User: How does a small protein grip a site made largely of loops, where oily side chains lie among charged groups and exposed backbone? Covering the nonpolar parts is favorable, but polar groups that lose their water need new partners. The target is a DUF3168 domain-containing protein from Acinetobacter, and the design is an 82-residue minibinder.

Target: MNIPPIFPLLAQSPDVTNLISNPDGTIRAFRFGLADEGTEMPYVVWRNISGTSDNNIDDRPNGDQVVIQIDVYGTDDEIVDKLAKAARYAIELDCNVISYRDIDQDPITAEYHIGFDVMWLLPR

Starting binder: SLRLPEVPLSEEQERLFLELYARPGMSLSEVAEEAVEIAGDDVEAVAQILMLVQGQIPPEASEAEVRRSLRIAEEAIRRRRQ

Structure prediction before any mutation:
């Protein structure tokens, strides 16, 4: 089974791991979009948005494309910007970045976030 | 391409795994419960599913990440038995 290698690419990048490492040696990078409530910031999350045959973001399926939404959260806008740039740099040679969402701040929680989507072309 | 850990899933288990892999918005605890549904009380199989769902693929996954997945798998299996 082919899975876009996001976690290992992030885990291999010192610029990323320096920002999202826990004291126990794990990193705050999570599949499924949102981290559990109470996750320390900053962190990275991602999810497939076209991992099934219906590929809800693309009405013209290529059969070999997987689109991934990546989001970065934090309490400090400079850290969030730095982490998003590091995450993009860690993965950009292996995929295509197809959209960007500029830094935004949740009006209730005051948390900052940046998101971007990437597309992987998987071998047939 | 990235190589996955060897997890000998049946065709039905593979289909269930793919459905789990596609779901957004689940907490790690909820993912663990679904992994037990897929692999039963096999701690190592549950931990491997947890790692696969999160894209944590040995040897790139650290020992700390593997131990975390094993702890989560053990707790999920224990809760199922109660």
């Amino acid at each position: 089974m082919n899975i876009p290698p996001i976690f290992p690419l992030l885990a291999q990048s010192p610029d990323v791991t320096n920002l999202i490492s826990n004291p126990d040696g794990t990193i705050r990078a999570f599949r499924f979009g949102l981290a559990d409530e109470g996750t320390e910031m900053p962190y990275v999350v991602w999810r497939n948005i076209s991992g099934t045959s219906d590929n809800n973001i693309d009405d013209r399926p290529n059969g070999d494309q997987v689109v991934i939404q990546i989001d970065v959260y934090g309490t400090d806008d400079e850290i969030v910007d730095k982490l998003a740039k590091a995450a993009r740099y860690a993965i950009e040679l292996d995929c295509n970045v197809i959209s960007y969402r500029d830094i935004d701040q949740d009006p209730i929680t005051a948390e900052y976030h940046i998101g971007f989507d990437v597309m992987w072309l998987l071998p047939r | 391409s990235l190589r996955l850990p060897e997890v000998p899933l049946s065709e039905e288990q593979e289909r269930l795994f793919l459905e789990l892999y596609a779901r957004p918005g689940m907490s790690l605890s909820e993912v663990a419960e679904e992994a037990v549904e897929i692999a039963g009380d096999d701690v190592e199989a549950v931990a491997q599913i947890l790692m696969l769902v999160q894209g944590q693929i040995p040897p790139e996954a650290s020992e700390a990440e593997v131990r975390r997945s094993l702890r989560i798998a053990e707790e999920a299996i224990r809760r199922r038995r109660q």

Expert: Shape and polarity have to be matched together. All structures and binding effects discussed here are predicted, and none is measured. Each round is compared with the parent sequence, the best design up to that point.

User: What happens with M26E, Q56E and I57L?

Expert: All sit in binder loops. Met26 grazes target Phe32 and Leu34, Gln56 rests against target Phe7, and Ile57 has no steady contact. The set is predicted to diminish binding. No reliable pose emerges, so new contacts are unknown, but acids may be poor neighbors for those nonpolar groups.

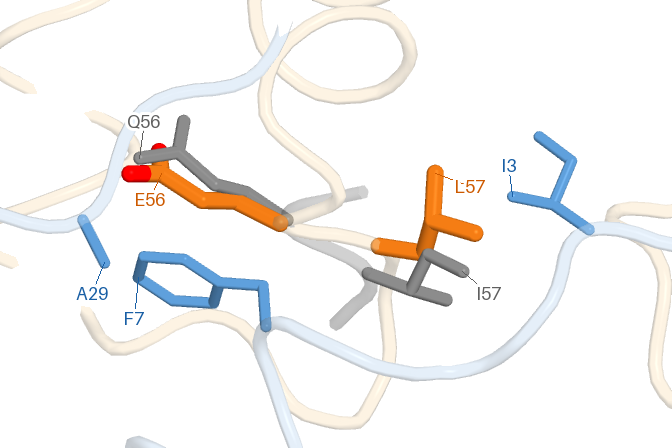
Q56E and I57L are overlaid on the parent pose, with old side chains gray, new ones orange, and target Ile3, Phe7 and Ala29 blue. Dashes in these pictures mark polar contacts in a single prediction; the text counts only contacts that most of the models share.

User: And V53D, Q54F and R68Y?

Expert: In binder helix 3, Val53 brushes target Arg31, and Gln54 skims a patch including target Phe30 and Trp46. Arg68, in helix 4, lies against target Thr26 and hydrogen-bonds to it. Predicted binding diminishes, and the arrangement is uncertain. Losing that bond could contribute, as could aspartate's low helix propensity.

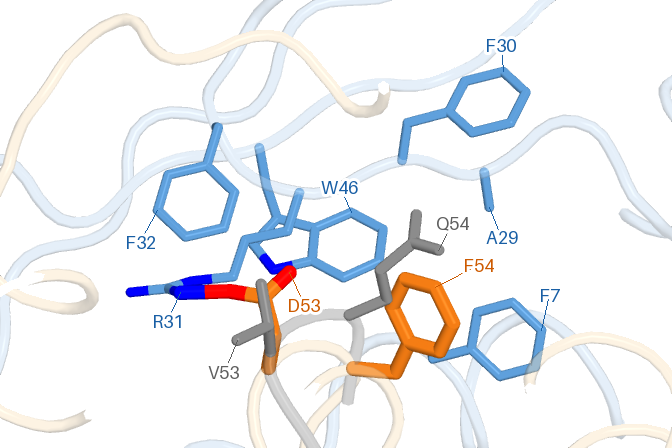
Q54F and V53D appear with target Phe7, Phe30, Arg31, Phe32 and Trp46.

User: What about L4Y, Q56N and S62L?

Expert: Among these loop residues, Leu4 has no regular partner, Gln56 leans on target Phe7, and Ser62 just reaches target Gly25. Together the mutations are predicted to diminish binding. The variant cannot be placed confidently, though the shorter asparagine might fall short of Phe7.

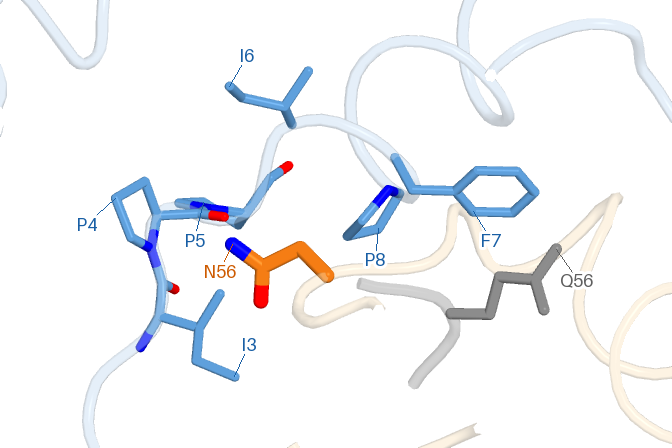
Q56N is overlaid on the parent pose beside target Ile3 through Pro8.

User: How do L18F, L28F and V53R fare?

Expert: Leu18 in helix 1 makes no lasting contact, Leu28 in helix 2 grazes target Asp36, and Val53 brushes target Arg31. Modelled binding diminishes, with no dependable pose. Plausibly, phenylalanine offers the aspartate little, while the new arginine repels the target's.

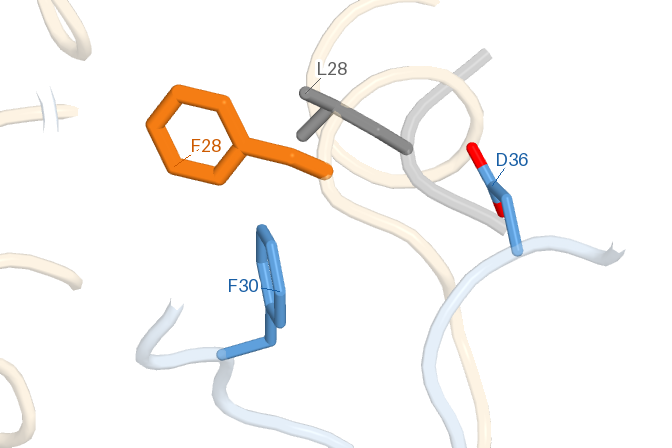
L28F is superimposed on the parent pose near target Phe30 and Asp36.

User: What do M26W, A64H and E65H do?

Expert: Met26 lightly touches target Phe32 and Leu34. In helix 4, Ala64 sits against target Gly25, while Glu65 contacts target Phe7 and Thr26 and hydrogen-bonds to the backbone of target Ile27. This combination is expected to diminish binding. Its geometry is unresolved, but histidines may crowd the target loop and disrupt that bond.

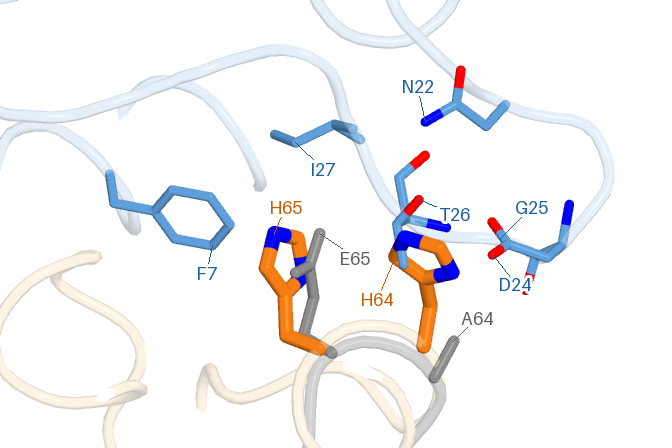
E65H and A64H are overlaid on the parent pose by target Phe7 and Asp24 through Ile27.

User: Suppose the mutations are L2Y, Y21E and E65L.

Expert: Leu2, in a loop, has no steady contact. Tyr21 in helix 1 nestles against target Ile3, Arg31 and Asn48, its backbone hydrogen-bonding to Arg31, and Glu65 holds the target's Ile27 backbone. The prediction is diminished binding, without a clear pose. Likely costs are the missing ring and a leucine side chain that cannot hydrogen-bond.

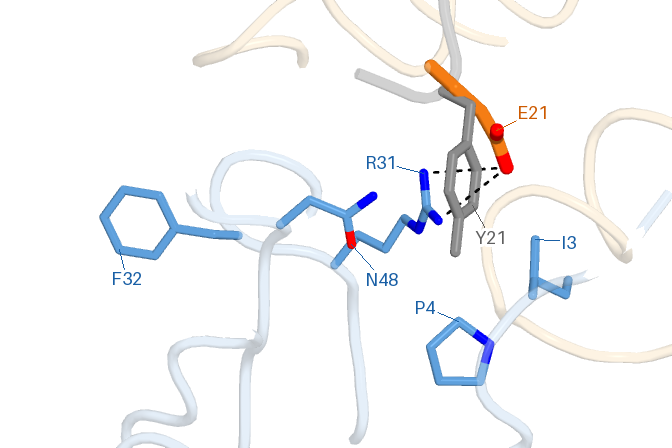
Y21E is shown with target Ile3, Pro4, Arg31, Phe32 and Asn48.

User: And L18I, Q54H and G55S?

Expert: Leu18 lacks a consistent partner, Gln54 skims the patch around target Phe30, and loop residue Gly55 grazes target Phe7 and Pro8. These mutations are predicted to diminish binding. No trustworthy pose results, and such faint original contacts do not explain the loss.

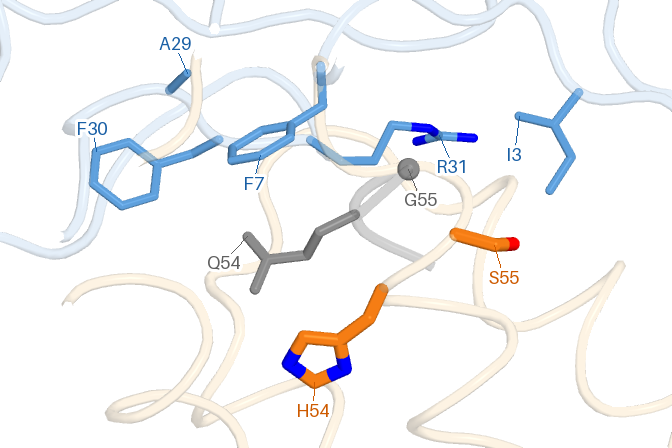
Q54H and G55S are laid onto the parent pose near target Ile3, Phe7, Phe30 and Arg31.

User: What comes of Y21I, V53I and G55W?

Expert: Tyr21 lies against target Ile3, Arg31 and Asn48, whereas Val53 only brushes Arg31 and Gly55 skims target Phe7 and Pro8. Computed binding diminishes. The new contacts are uncertain, but isoleucine probably cannot cover the surface that tyrosine's broad ring does.

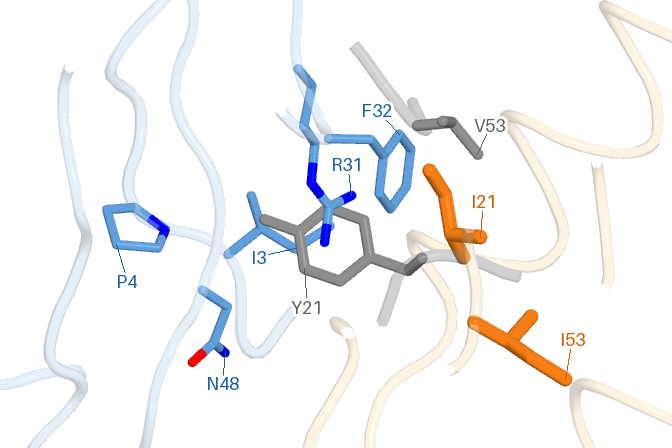
Y21I and V53I appear beside target Ile3, Arg31, Phe32 and Asn48.

User: How about P24F, E60L and E65Q?

Expert: In the binder's loops, Pro24 grazes target Phe32 and Arg47, and Glu60 target Pro8. Glu65 bonds to the target's Ile27 backbone. Here the mutations are predicted to diminish binding, leaving no settled pose. Neutral glutamine may accept that hydrogen bond less strongly, although either companion mutation could be responsible.

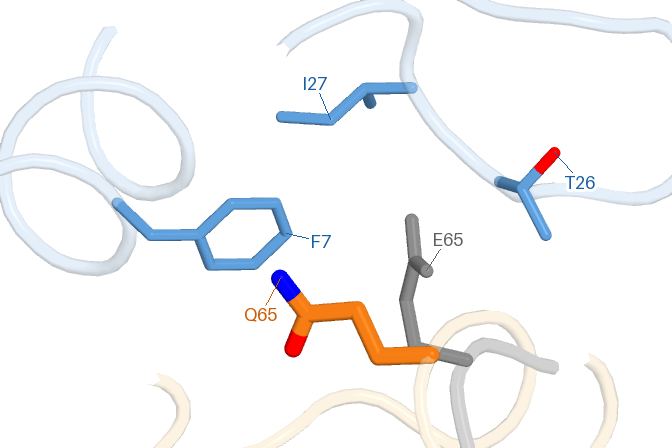
E65Q is overlaid on the parent pose with target Phe7, Thr26 and Ile27.

User: What is the effect of L20V, Y21S and P24I?

Expert: Leu20 in helix 1 has no stable contact, Tyr21 meets target Ile3, Arg31 and Asn48, and Pro24 just reaches target Phe32 and Arg47. Binding is expected to diminish. The complex is poorly defined, but little serine would presumably leave a gap where the ring sits.

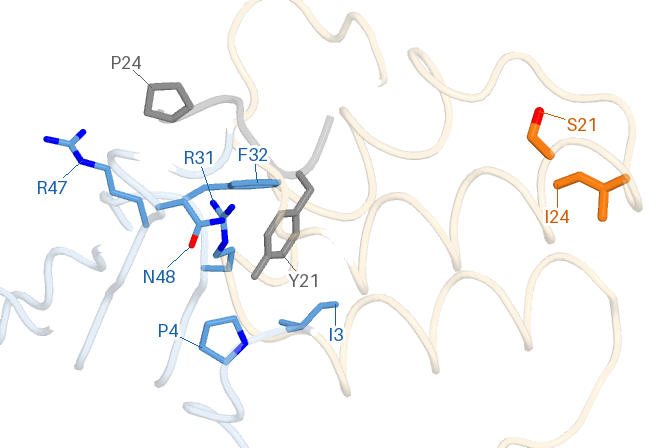
Y21S and P24I are superimposed on the parent pose near target Ile3, Arg31, Phe32, Arg47 and Asn48.

User: And G25E, A61T and E65A?

Expert: The binder's loop residue Gly25 brushes target Phe32, Ala61 in another loop has no regular partner, and Glu65 engages target Phe7, Thr26 and Ile27. The trio is predicted to diminish binding, so the starting design remains the parent sequence. No pose is reliable, though alanine's lack of reach and of a hydrogen-bonding side chain may matter.

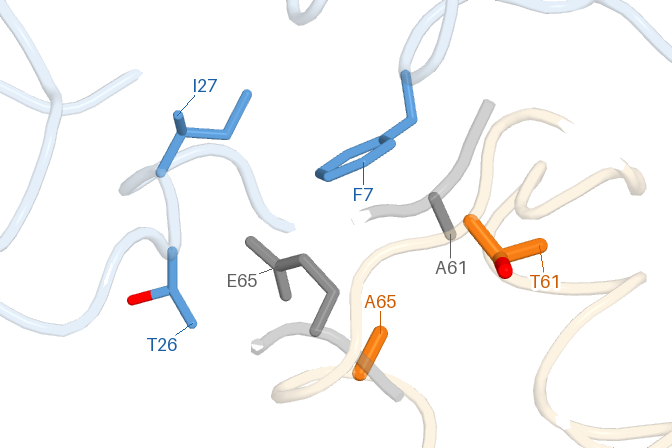
E65A and A61T are shown with target Phe7, Thr26 and Ile27.

User: What about L28R, V53A and G55Y?

Expert: The old contacts are all faint: Leu28 with target Asp36, Val53 with target Arg31, and Gly55 with target Phe7 and Pro8. This set is predicted to boost binding, and all three mutations enter the parent sequence.

The pose shifts. Binder Arg28 lies against target Phe30 and forms a salt bridge with target Asp36, to which its backbone also hydrogen-bonds. The backbone of Ala53 bonds to target Arg31, and Tyr55 rests on target Phe7. Elsewhere, binder Met26 gains packing and a backbone-to-backbone bond with target Phe32, and binder Ser27 bonds to Asp36. Binder Phe17 leaves target Met1, and Gln56 leaves Phe7.

Arginine plausibly suits an acid beside an aromatic ring, offering both positive charge and a long packing surface, while alanine may let the backbone approach closer. No mutation can be credited alone.

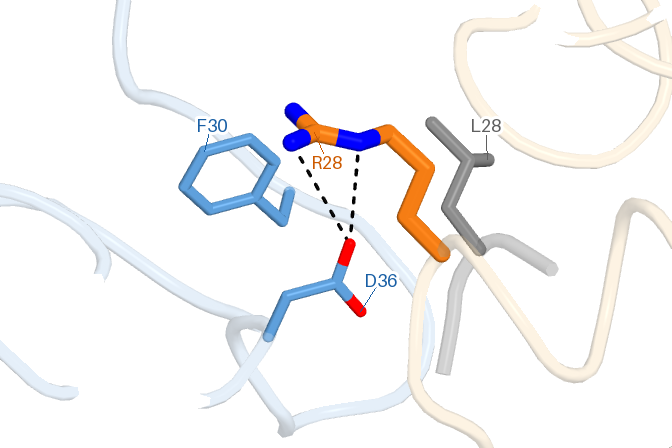
L28R is shown with target Phe30 and Asp36.

User: How do Y21K, Q54V and Q56F fare?

Expert: Tyr21 now contacts target Ile3 and keeps its backbone bond to target Arg31. Gln54 skims target Phe30 through Phe32 and Trp46, while Gln56 lies against Ile3 and bonds to its backbone. Predicted binding diminishes sharply, with no credible pose. Phenylalanine cannot make glutamine's bond, and lysine may be unwelcome near Arg31.

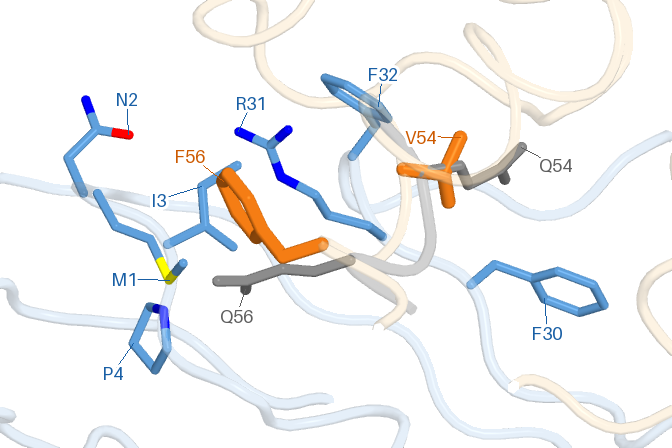
Q56F and Q54V are overlaid on the parent pose with target Met1 through Pro4 and Phe30 through Phe32.

User: What happens with R23G, A53G and Q54E?

Expert: Loop residue Arg23 grazes target Arg31 and Phe32, Ala53 bonds through its backbone to Arg31, and Gln54 lightly touches the same patch. The mutations are predicted to diminish binding. The pose is uncertain, but glycines could loosen the loop and helix 3, making them costlier to hold in place.

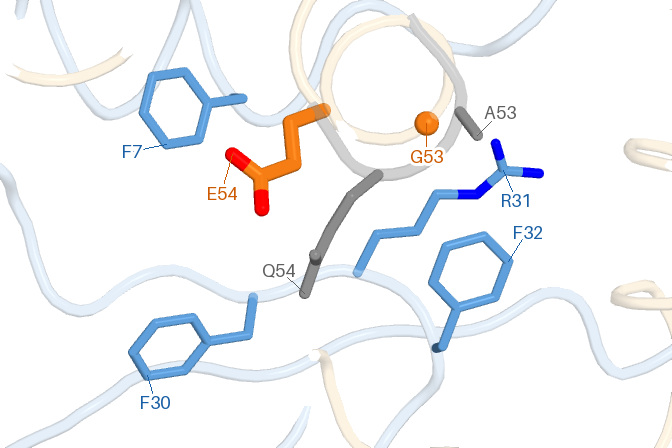
Q54E and A53G appear with target Phe7, Phe30, Arg31 and Phe32.

User: And Q54Y, Y55G and A61S?

Expert: Gln54 only skims target Phe30 through Phe32 and Trp46, Tyr55 rests on target Phe7, and Ala61 has no steady contact. The combination is predicted to boost binding greatly, and it becomes the parent sequence.

In a shifted pose, Tyr54 lies across target Phe30, Arg31 and Phe32. The restored Gly55 grazes target Ile3, Phe7 and Pro8, and Ser61 finds no regular partner. Binder Tyr21 regains packing with Arg31, Gln56 returns to Phe7, and Arg28 presses against target Asp36. The hydrogen bonds from binder Ser27 and the backbones of Met26 and Arg28 are lost.

A broad ring probably suits this patch of aromatic and arginine side chains, and glycine next door may give it room. Yet Q54F belongs to an earlier losing set, so the hydroxyl or the surrounding mutations may matter too.

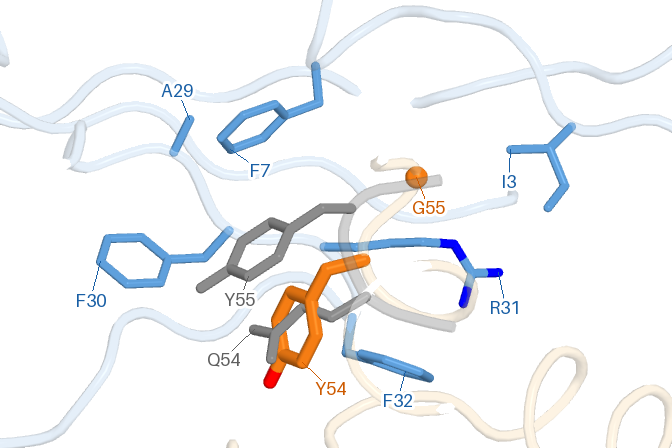
Q54Y and Y55G are shown with target Ile3, Phe7 and Ala29 through Phe32.

User: What do L18Q, G25A and A64K do?

Expert: Leu18 now brushes target Met1, binder Gly25 makes a backbone-to-backbone hydrogen bond with target Phe32, and Ala64 sits against the target's own Gly25. Modelled binding diminishes steeply, and no dependable pose remains. The binder loop may need glycine's flexibility to make its bond, and lysine may not fit where alanine does.

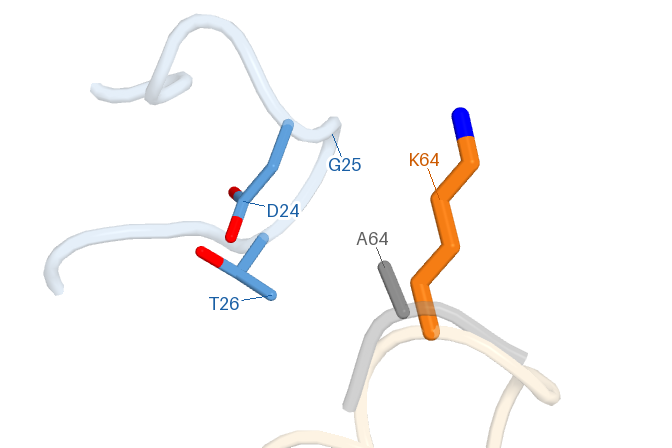
A64K appears beside target Asp24, Gly25 and Thr26.

User: How about A53V, Q56F and A64G?

Expert: Ala53 bonds through its backbone to target Arg31 and touches target Phe32, Gln56 leans on target Phe7, and Ala64 meets target Gly25. This set is predicted to diminish binding greatly. The new contacts are unresolved, but valine could crowd a close approach, while glycine removes a packing methyl group.

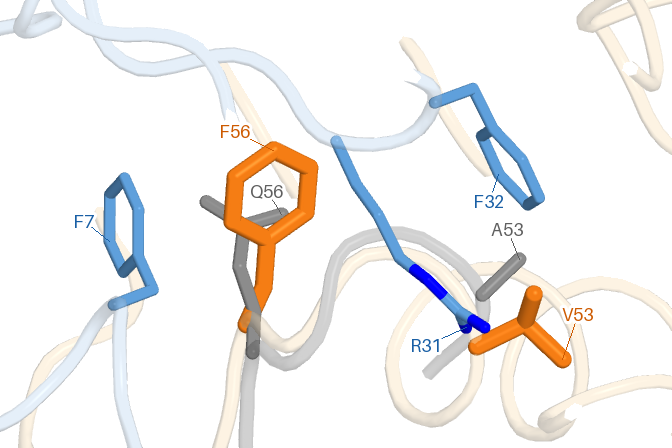
A53V and Q56F are shown with target Phe7, Arg31 and Phe32.

User: What comes of L20F, Y54P and R68V?

Expert: Leu20 grazes target Phe32, Tyr54 covers target Phe30 through Phe32, and Arg68 rests against target Thr26. Binding is expected to diminish severely, with no reliable pose. Proline removes the aromatic surface and may distort helix 3, while valine may not reach Thr26.

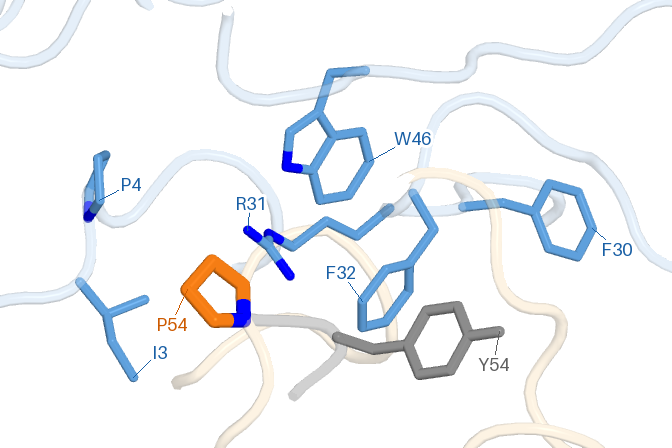
Y54P is overlaid on the parent pose near target Ile3, Phe30, Arg31, Phe32 and Trp46.

User: Which design is best overall?

Expert: It is the one from the Q54Y, Y55G and A61S round, with a confidently modelled interface and far better predicted binding than the start. Its net mutations are L28R, V53A, Q54Y and A61S.

Final binder: SLRLPEVPLSEEQERLFLELYARPGMSRSEVAEEAVEIAGDDVEAVAQILMLAYGQIPPESSEAEVRRSLRIAEEAIRRRRQ

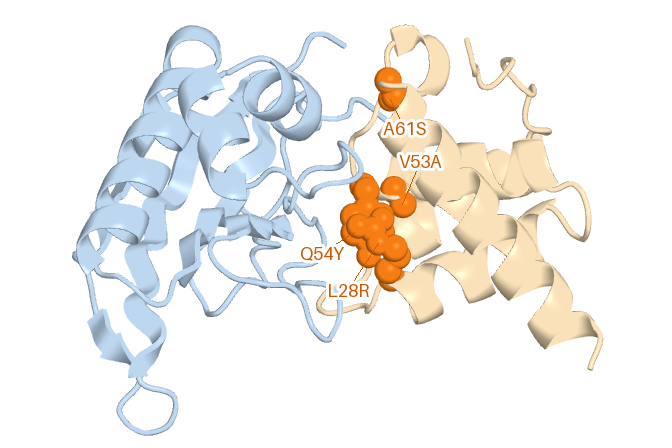
The whole complex shows the target in pale blue and the binder in pale orange, with side chains that differ from the start as orange spheres.

User: So what does this target want from a binder?

Expert: The predictions favor close coverage of target Phe30, Arg31 and Phe32. On the binder, that means tyrosine at 54 across the patch, tyrosine at 21 against target Ile3 and Arg31, and small residues where the backbone makes hydrogen bonds, alanine at 53 and glycine at 25. Binder Met26 and Val31 add nonpolar contact with Phe32, as Leu52 does with Ile3, while arginine at 28 pairs with target Asp36.

Around target Phe7 and the Gly25 to Ile27 loop, they favor binder Gln56 against the ring, compact Ala64, Glu65 bonding to the target backbone, and long Arg68 reaching target Thr26. Binder Ser61 has no evident interface role.

They disfavor sets that replace binder Tyr21, Gln56 or Glu65, enlarge Gly25, Ala53 or Ala64, or put proline at 54. Because the mutations come in groups, each single-position preference remains an inference.